# Shaping a helical minibinder against FliW

The binder covered a largely hydrophobic surface of FliW, a flagellar assembly factor from Bacillales, where exposed phenylalanines lay among loops rich in glutamate.

Target sequence: MEEGNTVSATTSVYHFEQGIPGFEHLHHFVFSDLEQELPIKLMQSVDDQEISLLIVNPFFFYPEYEWELSDSAKQELQIQTEQDIEIWSILTMATEPSEATINLLAPLVLNPNQMTGKQLILHDSTYSSRAPLNRT

Starting binder, 66 residues with three helices: DFQSILVIALILLVEVAEARRRGLLGLSEEEAEYIEEQLVRIARRAARRMGRRGIRERKRRIFRRR

Backbone model:
Amino acid sequence: MEEGNTVSATTSVYHFEQGIPGFEHLHHFVFSDLEQELPIKLMQSVDDQEISLLIVNPFFFYPEYEWELSDSAKQELQIQTEQDIEIWSILTMATEPSEATINLLAPLVLNPNQMTGKQLILHDSTYSSRAPLNRT
Amino acid sequence: DFQSILVIALILLVEVAEARRRGLLGLSEEEAEYIEEQLVRIARRAARRMGRRGIRERKRRIFRRR
């Protein structure tokens, strides 16, 4: 039982008011560490158990990653300080391990203090939705 | 370089865990656990060597906008 993927009972549920692109009907997600101290998590839908995503801390791989969070996004997510912000990028596995990518164009922004989240699209940036995880 | 080591170890860890869950490794549970533990140790060492000093500063820049 402890493992029966009962991820959930001790994990806080985040609300994504508009879902995420491609899954606009899924509004509740839980996040769990694959392993402590590693910059990777599992993002699982509470509303549809078949939907799970791997996400990584993009700053480990792209320390120069930087963009501006709009005032409307801050209001929507109830962000008041930088301590209200966590940034994650969706990881896509490839046939070759060295070709895995992360979505820098559309980060996940979480407020762990209000349990809100949103996937933003950085329309004015040149960031790739398929940035290589293994840069060189 | 520690970034490349971290990337490779993380990807292998994910792939081993997935293959193990699907029964595709052809290894005993003990062998699979050992391999995963080694990959975790390698990944953690690399991550610690890379440090996290700049991450909080990046959040401030994203929050404050220039």
């Amino acid at each position: 039982m402890e493992e029966g993927n009962t991820v959930s009972a001790t994990t806080s549920v985040y609300h994504f008011e508009q879902g995420i692109p491609g899954f606009e009907h899924l509004h509740h997600f839980v996040f769990s560490d694959l392993e402590q101290e590693l910059p990777i998590k599992l993002m699982q839908s509470v509303d549809d158990q078949e939907i799970s995503l791997l996400i990584v801390n993009p700053f480990f791989f792209y320390p120069e990653y930087e963009w501006e969070l709009s005032d409307s996004a801050k209001q929507e997510l109830q962000i008041q300080t930088e301590q209200d912000i966590e940034i994650w990028s969706i990881l896509t596995m490839a046939t070759e391990p060295s070709e895995a990518t992360i979505n820098l164009l559309a980060p996940l922004v979480l407020n762990p203090n209000q349990m809100t989240g949103k996937q933003l699209i950085l329309h004015d940036s040149t960031y790739s939705s398929r940035a290589p995880l293994n840069r060189t | 370089d520690f970034q490349s080591i971290l990337v490779i170890a993380l990807i292998l860890l994910v792939e081993v865990a997935e293959a193990r869950r699907r029964g595709l490794l052809g290894l005993s549970e003990e062998e699979a656990e050992y391999i995963e533990e080694q990959l975790v140790r390698i990944a953690r060492r690399a991550a610690r060597r890379m440090g996290r000093r700049g991450i909080r500063e990046r959040k401030r820049r994203i929050f404050r906008r220039r």

All structures were predictions, and computation, not measurement, decided whether a change strengthened binding, weakened it or left it alone. Each round made substitutions in the running best, initially the starting binder.

## Helices 2 and 3 and their neighbors

Round 1 combined R48P and R52P. Binder Arg48, in helix 2, had formed a salt bridge with target Glu37, while Arg52, in helix 3, lay against target Phe60. Computed binding went down, and the pair was dropped. The variant could not be placed reliably, perhaps because proline lacks both arginine's charge and the backbone NH that sustains a helix.

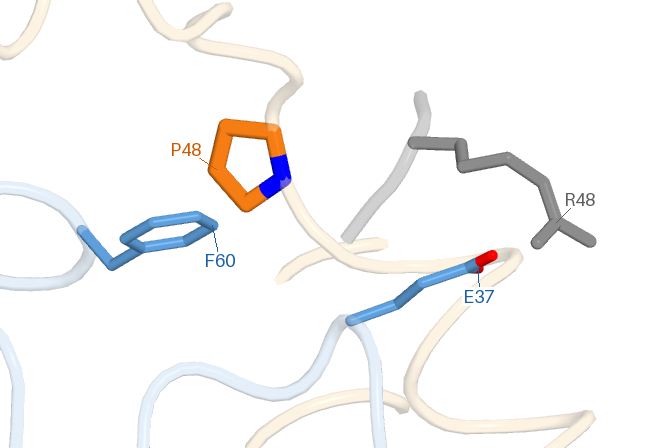
R48P near target Glu37 and Phe60, overlaid on the earlier design's pose, with the old side chain gray, the new one orange and target residues blue. Here and below, any dashes link polar atoms that lie close in one sampled model; the text counts only contacts that most of the models share.

Round 2 made E15I and A47I. Glu15, in helix 1, had rested on target Met93 and Pro97, and Ala47, in helix 2, grazed target Glu37 and Phe60. Computed binding held level, so neither was kept. Ile47 reached target Leu38 and Phe60, but Ile15 retained only Met93, and binder Arg44 lost some packing. Gains and losses may have canceled.

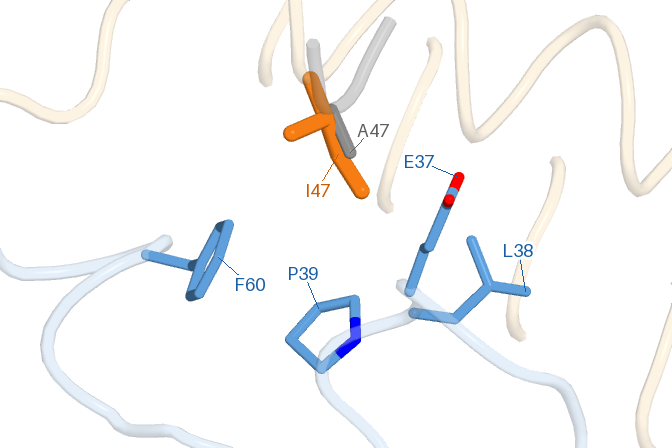
A47I with target Glu37, Leu38, Pro39 and Phe60.

Round 3 paired D1Y with F63Y. The N-terminal Asp1 had only brushed target Thr136. Phe63, in helix 3, nestled among target Lys74, Ile85 and the Ile79–Glu82 loop, with a backbone hydrogen bond to Lys74. The pair was expected to hurt and was discarded. No dependable pose emerged; the added hydroxyl may have suited that niche poorly, though D1Y could also have contributed.

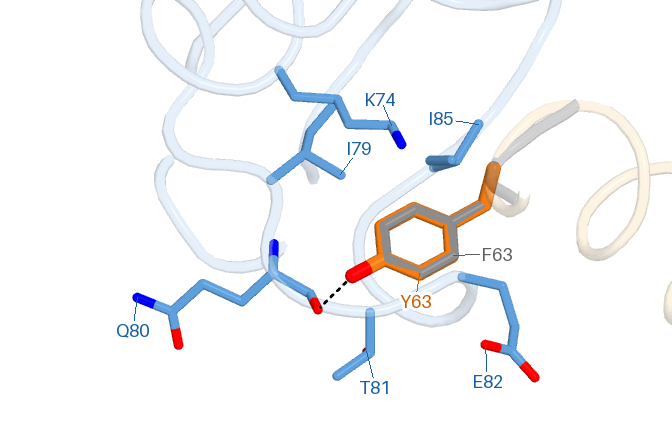
F63Y with target Lys74, Ile79 to Glu82, and Ile85.

Round 4 tried F63N at the same niche, along with V7R in helix 1, where Val7 had touched target Phe61, Leu133 and Asn134. Computed binding fell sharply, and both were rejected. The pose was uncertain, but each substitution plausibly put a polar group where a hydrophobic one had been sheltered.

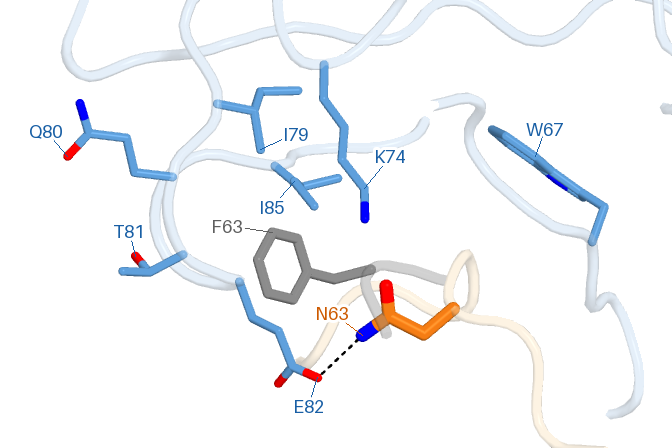
F63N with target Trp67, Lys74, Ile79 and Ile85 among the surrounding residues.

Round 5 introduced R65G at the end of helix 3, where Arg65 had leaned on target Glu68. This was expected to help greatly, and the variant became the running best. Gly65 hardly met Glu68, so the contacts did not explain the gain. Glycine's flexibility may have let the helix end settle more comfortably.

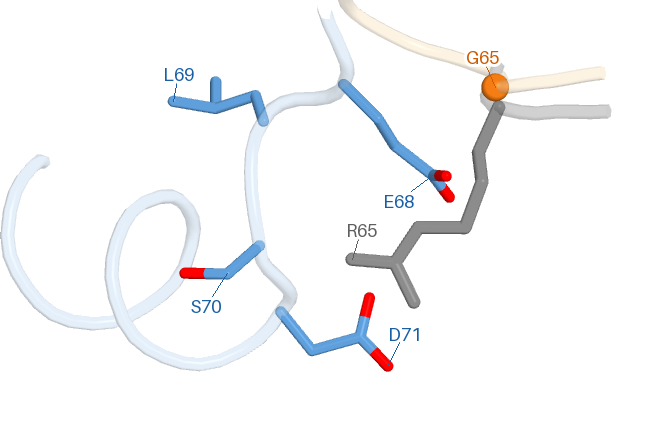
R65G beside target Glu68, Leu69, Ser70 and Asp71.

## Around the target's phenylalanines

Round 6 tested I55V in helix 3, where Ile55 had covered target Phe59 and Phe60. Computed binding declined, and isoleucine stayed. Valine, one carbon smaller, reached only Phe59, and binder Gln3 lost its hydrogen bond to the target Phe60 backbone. Together these losses may have loosened the fit in this design.

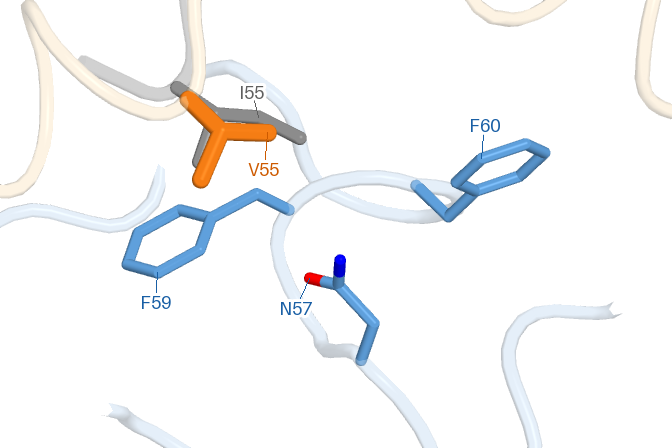
I55V with target Asn57, Phe59 and Phe60.

Round 7 joined I55K, at that same aromatic contact, to Q3M in helix 1. Gln3 had touched target Phe61 and hydrogen-bonded to the backbone of Phe60 and Phe61. The combination was expected to hurt badly and was set aside. Met3 lay against target Phe61 and Arg135 without those bonds, and Lys55 found no lasting partner. Either loss could have been responsible.

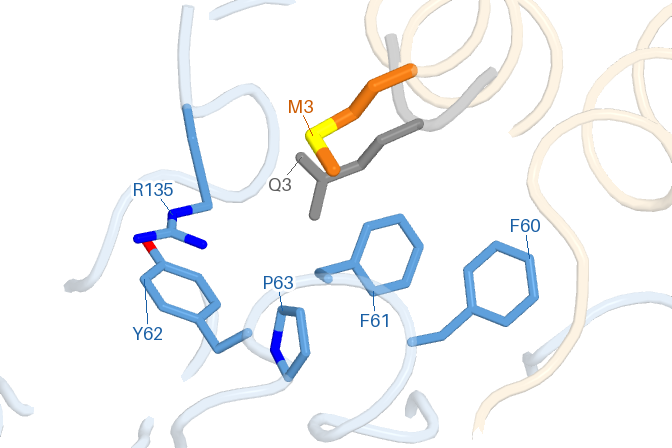
Q3M with target Phe60 to Pro63 and Arg135.

Round 8 made V7A and I62V. Val7 had sat against target Phe61, Leu133 and Asn134. Ile62, in helix 3, had touched target Phe59 and Trp67 and shared a backbone hydrogen bond with Leu69. Computed binding went up, and both entered the running best. Ala7 kept the same neighbors, while Val62 traded Phe59 for target Ile87 and preserved the backbone bond. Binder Ser4 also gained a hydrogen bond to target Asn134. Smaller side chains may have allowed closer seating, but neither substitution could be credited alone.

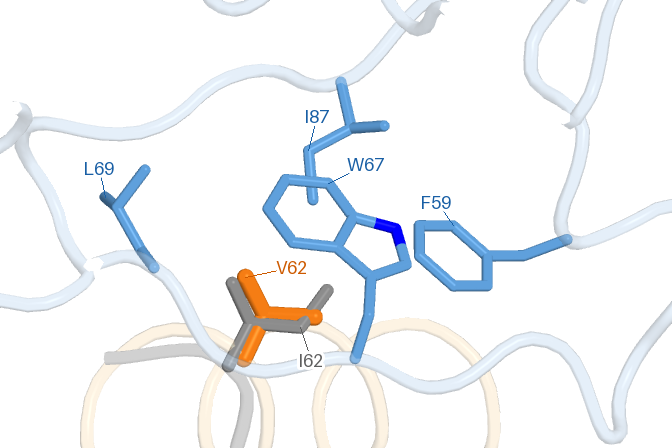
I62V with target Phe59, Trp67, Leu69 and Ile87.

Round 9 placed A7R where alanine had fitted among target Phe61, Leu133 and Asn134. Computed binding dropped steeply, so Ala7 remained. No trustworthy pose was found. Arginine alone did the damage here, suggesting that this site, which accepted valine and alanine, could not house a long, charged side chain. V7R might therefore have been enough to explain round 4.

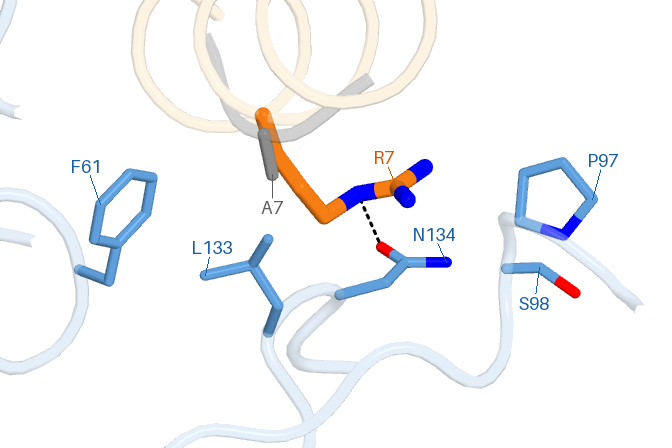
A7R with target Phe61, Pro97, Ser98, Leu133 and Asn134.

Round 10 combined L6Y and R58H. Leu6, in helix 1, had contacted target Pro39, Phe60 and Phe61. Arg58, in helix 3, had lain along target Phe59 and hydrogen-bonded to the Pro63 backbone. A large loss of binding was predicted, and neither was retained. With the placement unresolved, the cause could only be guessed: tyrosine may have crowded the phenylalanines, or histidine fallen short of the backbone.

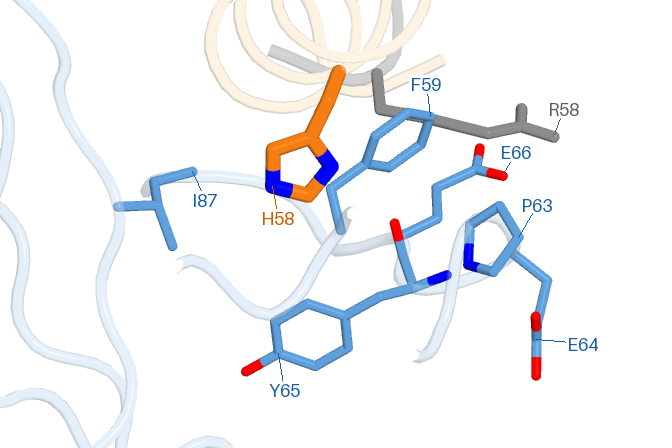
R58H with target Phe59, Pro63 to Glu66, and Ile87.

Round 11 returned to I55V, with Ile55 still spanning target Phe59 and Phe60. This time computed binding scarcely moved, and the running best stood. Valine again gave up Phe60, but no other contact was lost. The cost of this trim apparently depended on the surrounding design, which had changed since round 6.

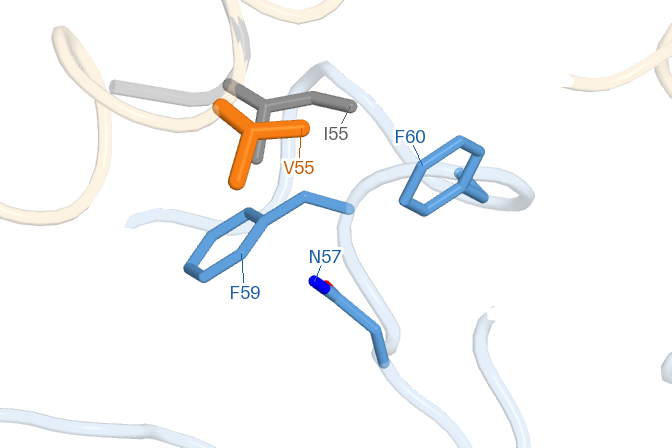
I55V beside target Asn57, Phe59 and Phe60.

## The rim and the target's strands

Round 12 tried S4N near the start of helix 1, where Ser4 had hydrogen-bonded to target Asn134 and Thr136. It was expected neither to help nor to hurt, and serine stayed. Asn4 merely skimmed the target's C-terminal tail, suggesting that those peripheral bonds contributed little.

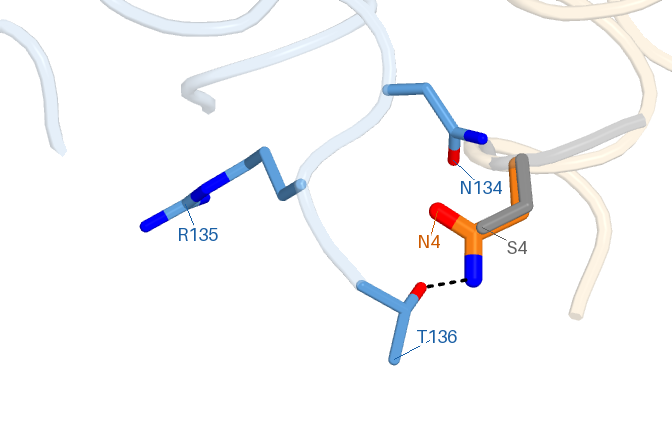
S4N with target Asn134, Arg135 and Thr136.

Round 13 made L13F in helix 1, where Leu13 had only light contact with target Glu35 and Leu38. Computed binding was essentially unchanged, and the substitution was left behind. The ring settled against target Leu34 and Glu35, but binder Val14 lost target Leu54, possibly offsetting the gain.

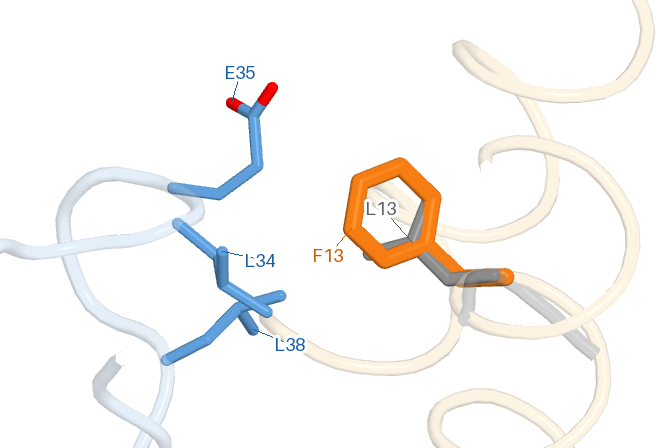
L13F with target Leu34, Glu35 and Leu38.

Round 14 introduced K59Q in helix 3. Binder Lys59 had touched target Ile85 and hydrogen-bonded to its backbone. Computed binding rose, making this the running best. Gln59 bonded to the backbone of both Ile85 and Ile87 and lay against target Phe59, Glu86 and Ile87, although binder Arg61 lost a salt bridge to target Glu66. An amide can both donate and accept hydrogen bonds, which probably suited this exposed strand edge better than lysine, a donor only.

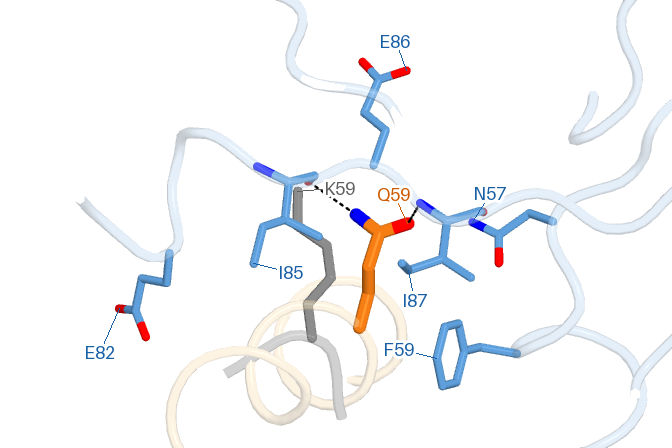
K59Q with target Asn57, Phe59, Glu82 and Ile85 to Ile87.

## The face of helix 1 and the adjoining edge

Round 15 exchanged isomers with L6I and I11L. Leu6 had met target Pro39, Phe60 and Phe61, while Ile11 sat among target Met93, Pro97, Ala100 and Leu133. The pair was expected to hurt severely and was abandoned. Leu11 kept the same partners, but Ile6 lost Phe60, and binder Gln3 lost its bond to the target Phe61 backbone. Altered branching may have spoiled a close fit, though blame could not be assigned to either position.

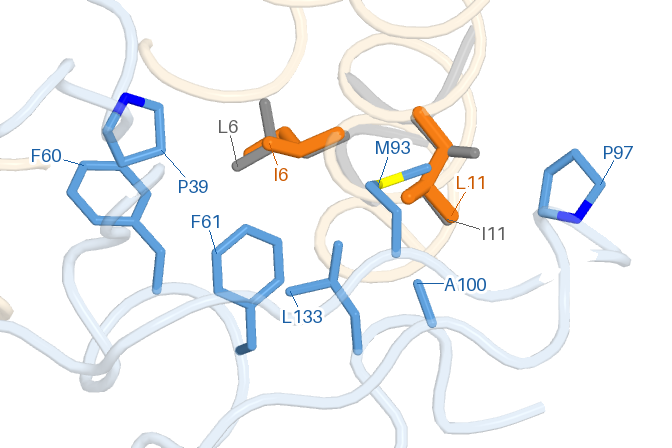
I11L and L6I with target Pro39, Phe60, Phe61, Met93, Pro97, Ala100 and Leu133.

Round 16 repeated S4N, with Ser4 still bonded to target Asn134 and Thr136. Once more computed binding stayed about even, and serine was retained. Asparagine again made only glancing contact, reinforcing the impression of a tolerant position.

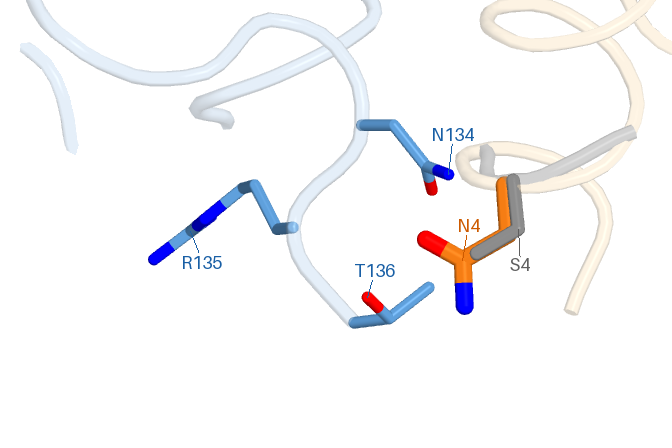
S4N beside target Asn134, Arg135 and Thr136.

Round 17 tested E36Q in helix 2, where Glu36 had no persistent partner on the target. No real change in binding was predicted, and the running best was unaltered. Gln36 hydrogen-bonded to target Glu35, but such an exposed bond competes with water and may have been worth little.

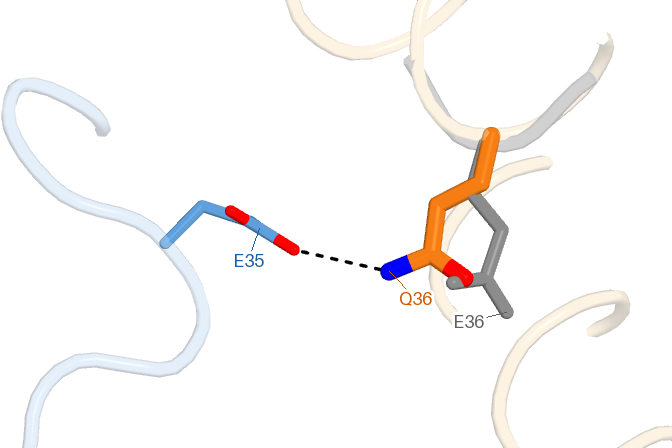
E36Q with target Glu35.

Round 18 tried Q3Y, replacing the glutamine that had hydrogen-bonded to the target Phe61 backbone. Computed binding went down, so Gln3 stayed. Tyrosine spread over target Phe60, Phe61 and Pro63 but lost that bond. As with methionine in round 7, added packing seemed a poor replacement for a polar link to the backbone.

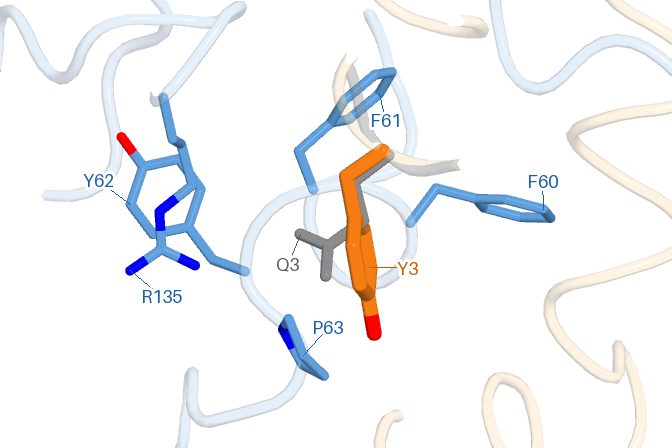
Q3Y with target Phe60 to Pro63 and Arg135.

## The resulting interface

The best design carried V7A, K59Q, I62V and R65G. It had a confidently modelled interface and was predicted to bind far better than the start.

Final binder: DFQSILAIALILLVEVAEARRRGLLGLSEEEAEYIEEQLVRIARRAARRMGRRGIRERQRRVFRGR

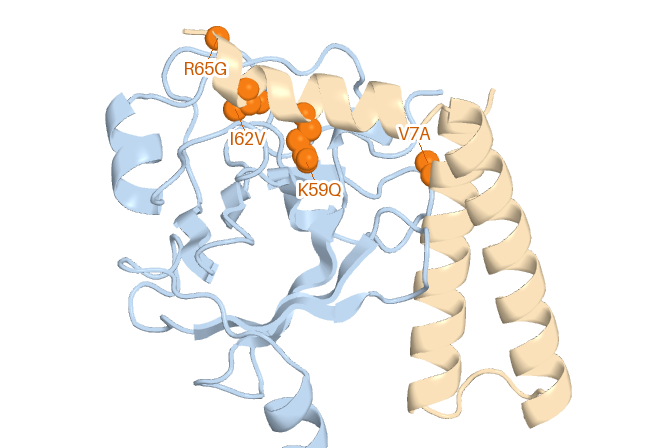
The whole final complex, with the target pale blue, the binder pale orange and side chains that differ from the start as orange spheres.

The predictions favored closely fitted hydrophobic side chains around target Phe59, Phe60 and Phe61: binder Leu6, a small residue at 7 and Ile55, where valine was at best neutral. Binder Ile11 lay beside target Met93 and Leu133, Val62 beside target Trp67, and Phe63 against the target's Ile79–Glu82 loop, though none was tested alone.

They also favored amides at binder positions 3 and 59 for bonding to exposed target backbone, and glycine over arginine at 65. Binder Arg44, Arg48, Arg52 and Arg64 met the target's glutamates, and Arg58 its backbone, but their individual worth remained unknown.

The clearest things to avoid were arginine at binder position 7 and tyrosine at 3. Combinations involving helix prolines, lysine at 55, reshaping at 6 and 11, or replacement of Arg58 or Phe63 also lowered computed binding, while extra rim contacts at 13 and 36 offered no predicted gain.